Client: The target is the head fiber protein from Alistipes: MSWQNKFYDAPEPDKVVFEVVFSEKEGGGTVDVTELDGDLPAGSVVGLATGNIYKPIKGATLVKAIGAEDTNIEIAKGSGFKQGEFIAFGGKAVAITAINSSDASKDVLTTAAFGTTVAIGAKGYQAKSAKASGAEAIYTPAYLTGNKLEGGTVNNFVRLVNGASVRAVTTNIAPEILANLKSINLV

The starting design is a 66-residue minibinder: MDMEEVEEQYNIFIKKQKKKGFNKQVALALAMQLYSALEDDDDDDDFSDEEKETIIRMIEEILKLQ

The two are predicted to dock like this:
């Protein structure tokens, strides 16, 4: 029997991401996804942006290795990166000035030369600014979203998870981000 | 970002431009990164006035190249 038969009674999307949730913010929180064109998946990283409003810290997965002089970065669909934002791998962050989304399997980002090599499959994160090393995420990572959020709006009473076992294959959490989420284990 | 890193990034851009021609989107990306380095108050690497002037000239040259 194939692995598909184990999912005939498919769990809710949230249960596909989280094996076990140990700890959540009491009362949940408000997550602003007004700038996203699509929905924010469960297990997405958020940090405090303004007042008590959380916003996503975008993640990415490389679908092609980066060479040091490459000015194109190819990432899996669904990351939500936009022109004017910064993407980081290994703590080095570069500015994005164009995005080609015409391919169904990837987004191609135009940047300055990356300046070092990065292996295919590496996990990237949204940075505050361009940096040669030690790039800070755009917000301090605080929680994973417990459920999928409707894009283009502000979601209230969102489950905000800070302690869980999370299925690694369903997430694109960069190691630099995970280091801030001490009670999140990828399984 | 220190001045050595700025010069390296500039040299990579100039080399690539000579080899493959001017790319406006790459030029804008580098200019944004250099401008960000000038404005970064949290960076421990302060640029001298002379270094700041050099970086500004680099940004201008990058954006004016045809």

Consultant: Every structure and every change in binding here is a prediction, not a measurement.

Client: On the binder's second helix, Gln33 touches the target's Val94, Ala95 and Ala130 and hydrogen-bonds to the Ala95 backbone. Will the target be bound less tightly after mutating Gln33 to Asn?

Consultant: No, far more tightly, the predictions say, so this becomes the baseline. Asn keeps the hydrogen bond and still meets Val94 and Ala130. The binder's Ser36 now reaches Ala130 too, and the salt bridge to the target's Lys131 passes from Asp40 to Asp42. An amide one carbon shorter may let the helix settle closer.

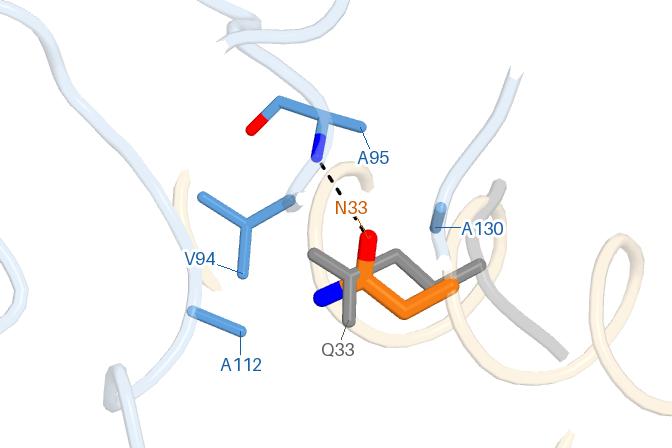
Gln33 to Asn near target Val94, Ala95, Ala112 and Ala130, with the old side chain gray, the new one orange and the target's residues blue. Each close-up shows one of several predicted models, with close polar atoms joined by dashes; some don't hold up in repeat predictions, and the text doesn't count them.

Client: In the first helix, Lys16 touches the target's Glu69 and Thr71, bonding to the Glu69 backbone. In the second, Gln25 lies against target Thr97, Ala98 and Thr110. With Lys16 to Arg and Gln25 to Asn, does the mutant hold on as well as before?

Consultant: Yes, and even better in the model, making it the new baseline. Arg16 hydrogen-bonds to Thr71 instead, while Asn25 retains a backbone hydrogen bond to Thr97 and touches Ala98 and Thr110. Either mutation, or both, could be responsible.

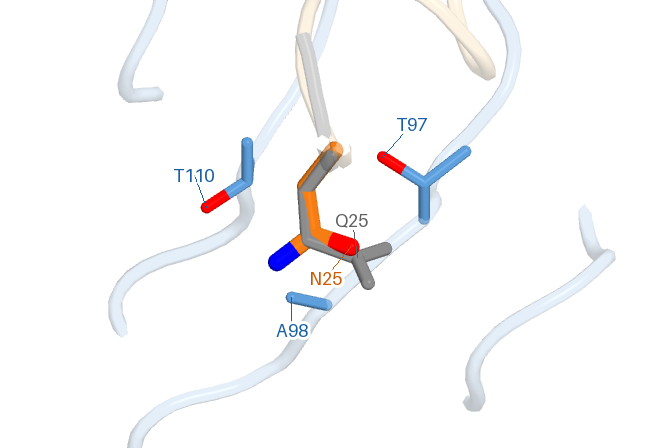
Gln25 to Asn beside target Thr97, Ala98 and Thr110.

Client: Given those contacts, is Arg16 to Leu together with Asn25 to Asp bad news for binding?

Consultant: No, it is predicted to be neither good nor bad, and the baseline stays. Leu16 only grazes the target, Asp25 keeps the contacts of the similarly shaped Asn, and the binder's Met1 picks up target Ala132. The Arg16 hydrogen bond seems dispensable.

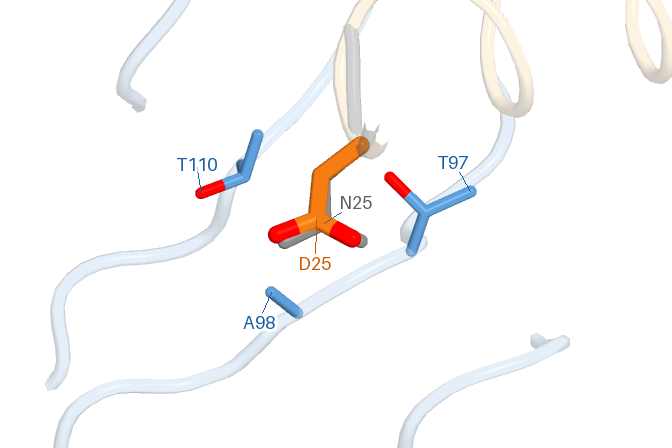
Asn25 to Asp beside target Thr97, Ala98 and Thr110.

Client: Asn33 bonds to the target's Ala95 backbone, and the binder's loop residue Asp40 just brushes target Lys131. Does the grip loosen after Asn33 to Lys and Asp40 to Pro?

Consultant: Yes, predicted binding is far weaker, and the binder cannot be placed reliably. Lys may be too long and too charged for a site that suits a small amide, but Pro could also distort the loop.

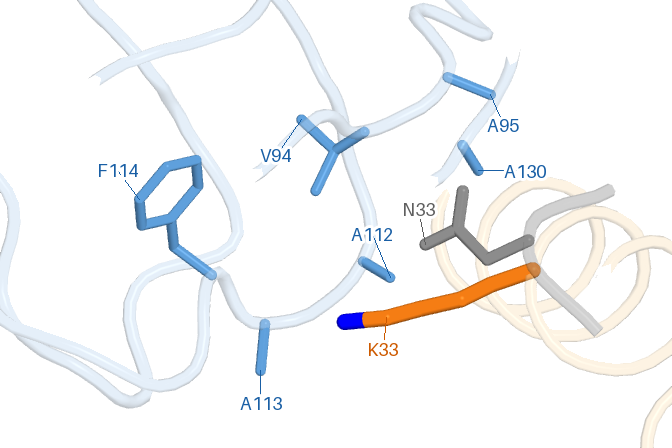
Asn33 to Lys amid target Val94, Ala95, Ala112, Ala113, Phe114 and Ala130.

Client: Asn33 also rests on the target's Ala130. Does an Asn33 to Gln mutant hold on as well as the baseline?

Consultant: No, it is expected to hold on less well. Gln still makes the Ala95 hydrogen bond and touches Val94 and Ala130, but the binder's Ser36 stops packing against Ala130. This mirrors the first mutant and suggests that the extra length disturbs a neighbor's fit.

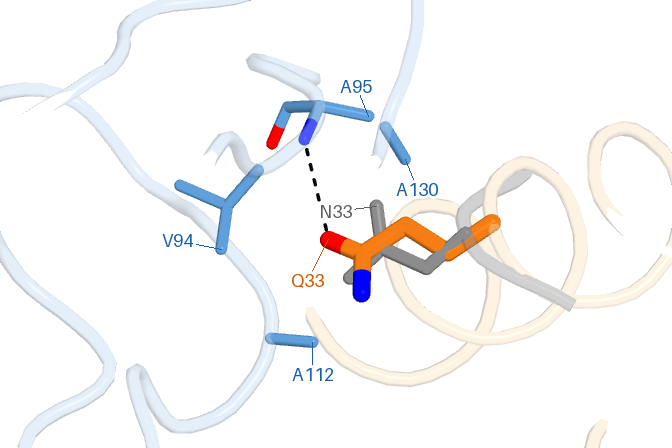
Asn33 to Gln near target Val94, Ala95, Ala112 and Ala130.

Client: Glu5, in the first helix, skims the target's Ala132, and Arg16 bonds to its Thr71. Are Glu5 to Asn and Arg16 to Met bad news?

Consultant: No, computed binding is about the same, so neither is kept. Asn5 still skims Ala132, Met16 hardly reaches target Glu69, and the binder's Met1 gains target Lys131. Again, losing the Thr71 contact has no evident cost.

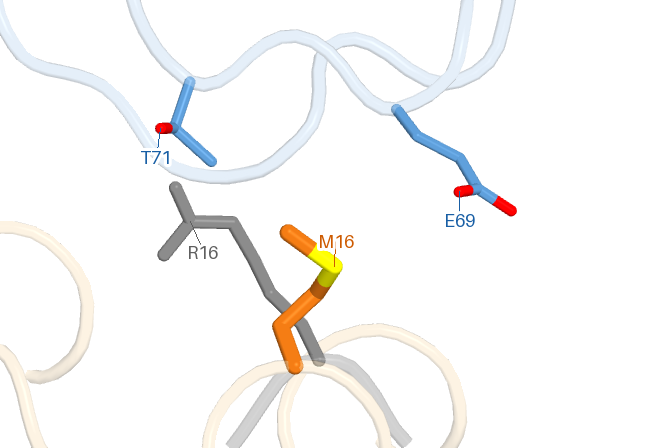
Arg16 to Met near target Glu69 and Thr71.

Client: Arg16 sits on the target's Thr71, and Leu28, in the second helix, on its Thr97. Will binding weaken after Arg16 to His and Leu28 to Lys?

Consultant: No, it is predicted to be about equally tight, and the baseline stands. His16 hydrogen-bonds to target Glu69, and the binder's Glu5 pairs with target Lys92. Lys28 still lies against Thr97, probably because its hydrocarbon stem can stand in for Leu.

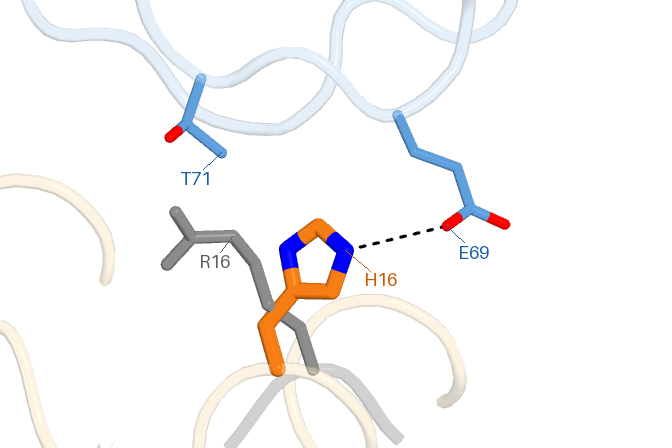
Arg16 to His near target Glu69 and Thr71.

Client: Asn25 meets the target's Thr97, Ala98 and Thr110. Further along that helix, Ser36 touches target Ala130 and hydrogen-bonds to its backbone. Does the binder hold on as well with Asn25 to Ser and Ser36 to Gly?

Consultant: No, far less well in the model. Ser25 loses Ala98, Gly36 makes no lasting contact, and the binder's Met32 slips off target Gly84. Gly has no hydroxyl and tends to destabilize helices, which makes it a suspect, though Ser25 may share the blame.

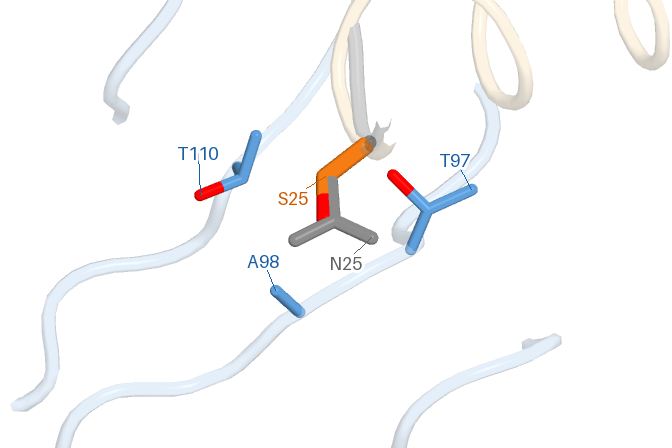
Asn25 to Ser beside target Thr97, Ala98 and Thr110.

Client: Arg57, in the third helix, has no stable contact with the target. Is Arg57 to Gly bad news?

Consultant: No, predicted binding barely changes, and the mutation is not kept. Gly makes no contact either, as expected for a position away from the interface.

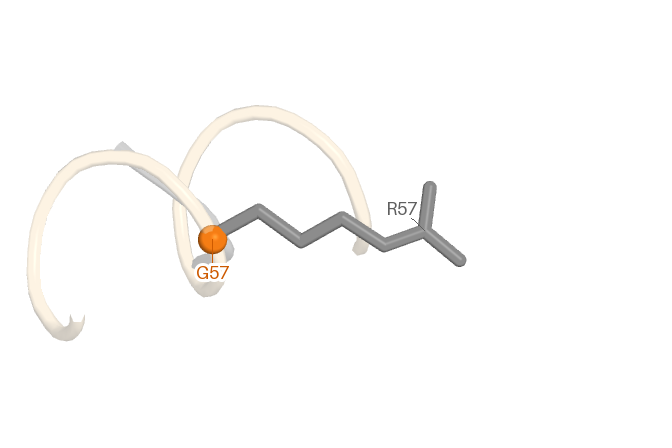
Arg57 to Gly, with no target residue close enough to be drawn.

Client: In the second helix, Val26 touches the target's Thr71, and Ala29 nestles against its Thr97, Thr111 and Ala112. Is the target bound less tightly after Val26 to Thr and Ala29 to Phe?

Consultant: Yes, far less tightly by prediction, with no dependable binding arrangement. A space that fits a methyl group probably cannot take an aromatic ring. Thr26 also adds polarity to a packing contact, so the ring may not be the only cause.

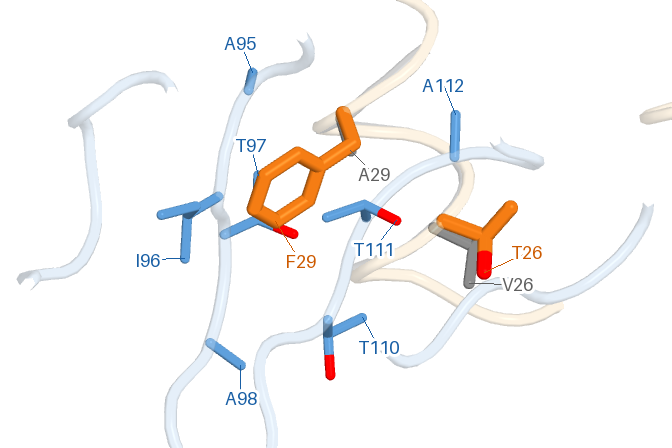
Ala29 to Phe and Val26 to Thr, overlaid on the baseline's pose, with target Ala95, Ile96, Thr97, Ala98, Thr110, Thr111 and Ala112.

Client: Gln9, in the first helix, grazes the target's Ala113 and Gly115, and the loop residue Asp42 grazes its Lys131. Does a mutant with Gln9 to Phe and Asp42 to Tyr hold on as well?

Consultant: No, its modelled hold is weaker. Phe9 leans on target Lys92, while Tyr42 finds no steady partner. The binder's Met1, Glu5 and Lys19 all gain contacts, so the contacts do not readily explain the decline. Removing a negative charge near Lys131 may contribute.

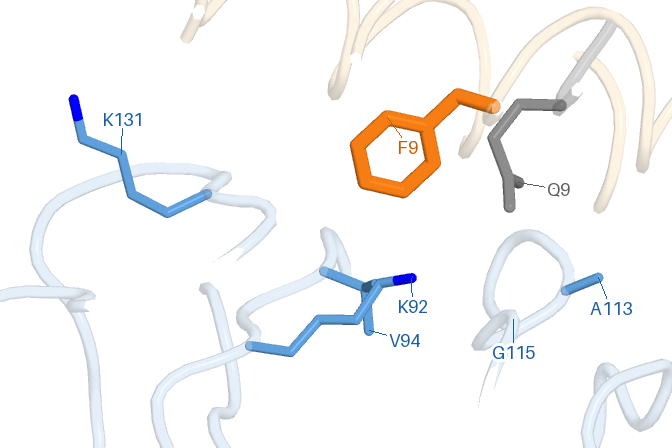
Gln9 to Phe near target Lys92, Val94, Ala113, Gly115 and Lys131.

Client: In the second helix, Leu30 covers the target's Ala112, and Met32 its Gly84, Phe86 and Ala95. Are Leu30 to Ala and Met32 to Lys bad news?

Consultant: Yes, very bad news for predicted binding, and the binder docks differently. Ala30 now touches target Phe157, and Lys32 touches target Phe7 and Ala10, close to the like-charged Arg159. Shrinking one nonpolar side chain and charging another probably undermines the original fit.

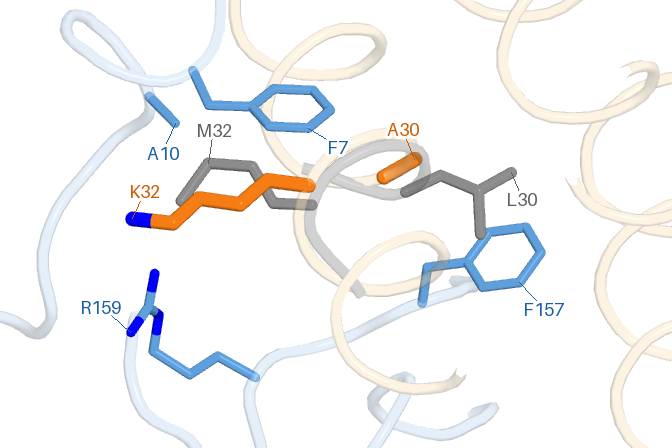
Met32 to Lys and Leu30 to Ala, with the baseline overlaid on the mutant's pose, near target Phe7, Ala10, Phe157 and Arg159.

Client: Ser36 bonds to the backbone of the target's Ala130. Will binding be less tight after Ser36 to Lys?

Consultant: Yes, much less tight, according to the model. Lys touches target Phe86 and Ala130 but loses the hydrogen bond, and the binder's Met32 leaves target Gly84. A new salt bridge from Glu5 to target Lys92 does not make up for it. The Gly36 mutant lost the same bond, so a short hydroxyl side chain appears to matter here.

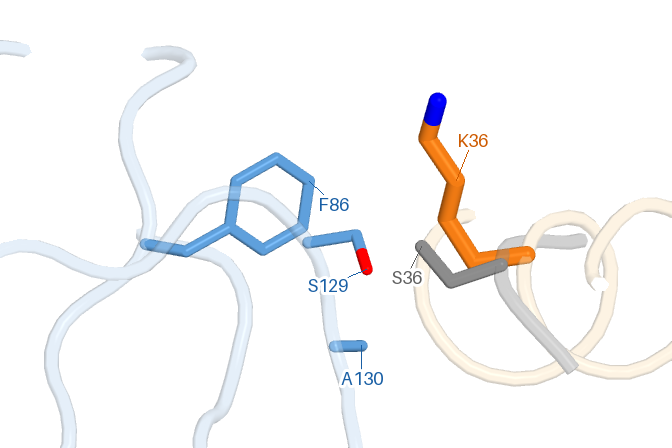
Ser36 to Lys near target Phe86, Ser129 and Ala130.

Client: Neither Phe13, in the first helix, nor the C-terminal Gln66 has a steady target contact. With Phe13 to Thr and Gln66 to Ile, does the binder hold on as well?

Consultant: Yes, and even better, the model says, so this becomes the baseline. Thr13 settles on target Ala112 and hydrogen-bonds to the Ala113 backbone, while the binder's Met1 and Glu5 gain target Ala132. Ile66 stays out of contact. The small, polar Thr is the likelier cause, though neither mutation appears alone.

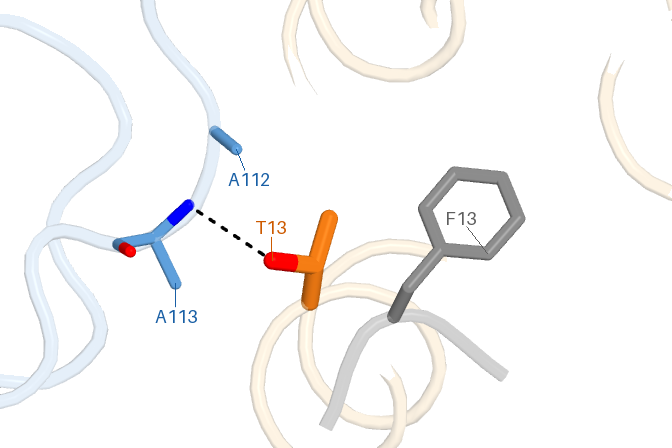
Phe13 to Thr beside target Ala112 and Ala113.

Client: Leu34, in the second helix, makes no lasting contact with the target. Is Leu34 to Phe bad news?

Consultant: Yes, predicted binding is far worse, and no trustworthy pose emerges. Target contacts do not explain this. Perhaps the larger ring upsets the packing of the binder's own helices.

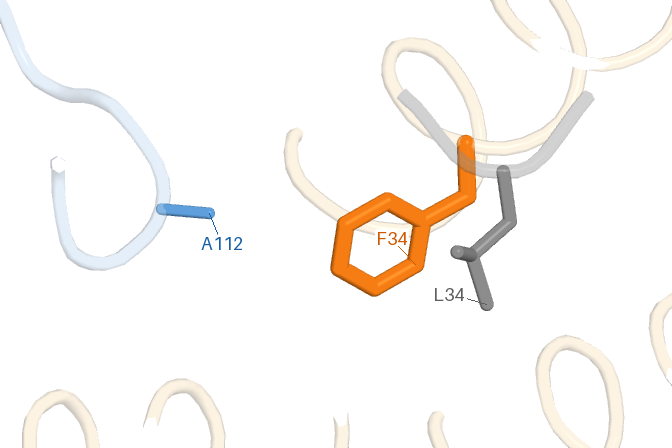
Leu34 to Phe, overlaid on the baseline's pose, near target Ala112.

Client: Ile12, in the first helix, touches the target's Glu69 and Ala113. Does the hold weaken after Ile12 to Arg?

Consultant: No, computed binding is about equal, and Ile stays. Arg keeps both contacts, adds target Ala68 and Gly115, and forms a salt bridge with Glu69. That pairing may bring little because water competes for both charges.

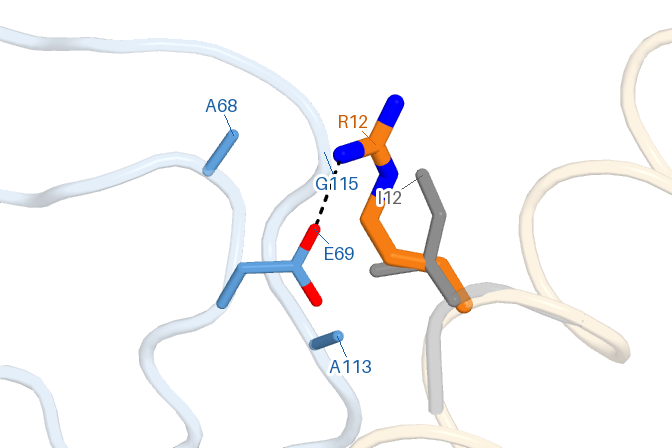
Ile12 to Arg near target Ala68, Glu69, Ala113 and Gly115.

Client: Which design comes out best overall?

Consultant: The one carrying Phe13 to Thr, Lys16 to Arg, Gln25 to Asn, Gln33 to Asn and Gln66 to Ile. It has a confidently modelled interface and is predicted to bind far better than the starting design.

Its sequence is: MDMEEVEEQYNITIKRQKKKGFNKNVALALAMNLYSALEDDDDDDDFSDEEKETIIRMIEEILKLI

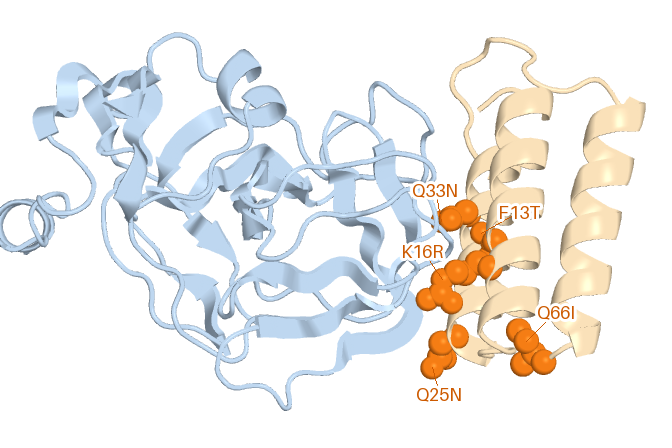
The whole final complex, with the target pale blue, the binder pale orange and side chains that differ from the start as orange spheres.

Client: What does this target want from a binder?

Consultant: The predictions favor a close-fitting second helix whose short polar side chains bond to the target's backbone. The clearest cases are Asn33, facing target Ala95, and Ser36, facing target Ala130. Thr13 does likewise from the first helix, at target Ala113.

With less certainty, since these changed in pairs, they favor a tiny Ala29 against target Thr97, Thr111 and Ala112, flanked by nonpolar Val26, Leu30 and Met32. Position 25 accepts Asn or Asp beside target Ala98 and Thr110. Binder positions 12, 16 and 28 look tolerant, and acidic residues at 40 and 42 pair with target Lys131.

The predictions argue against longer side chains at 33 or 36, and against Phe at 34 even though Leu34 has no steady target contact. They probably also disfavor bulk at 29 and charge at 32. Extra salt bridges alone are not expected to help much.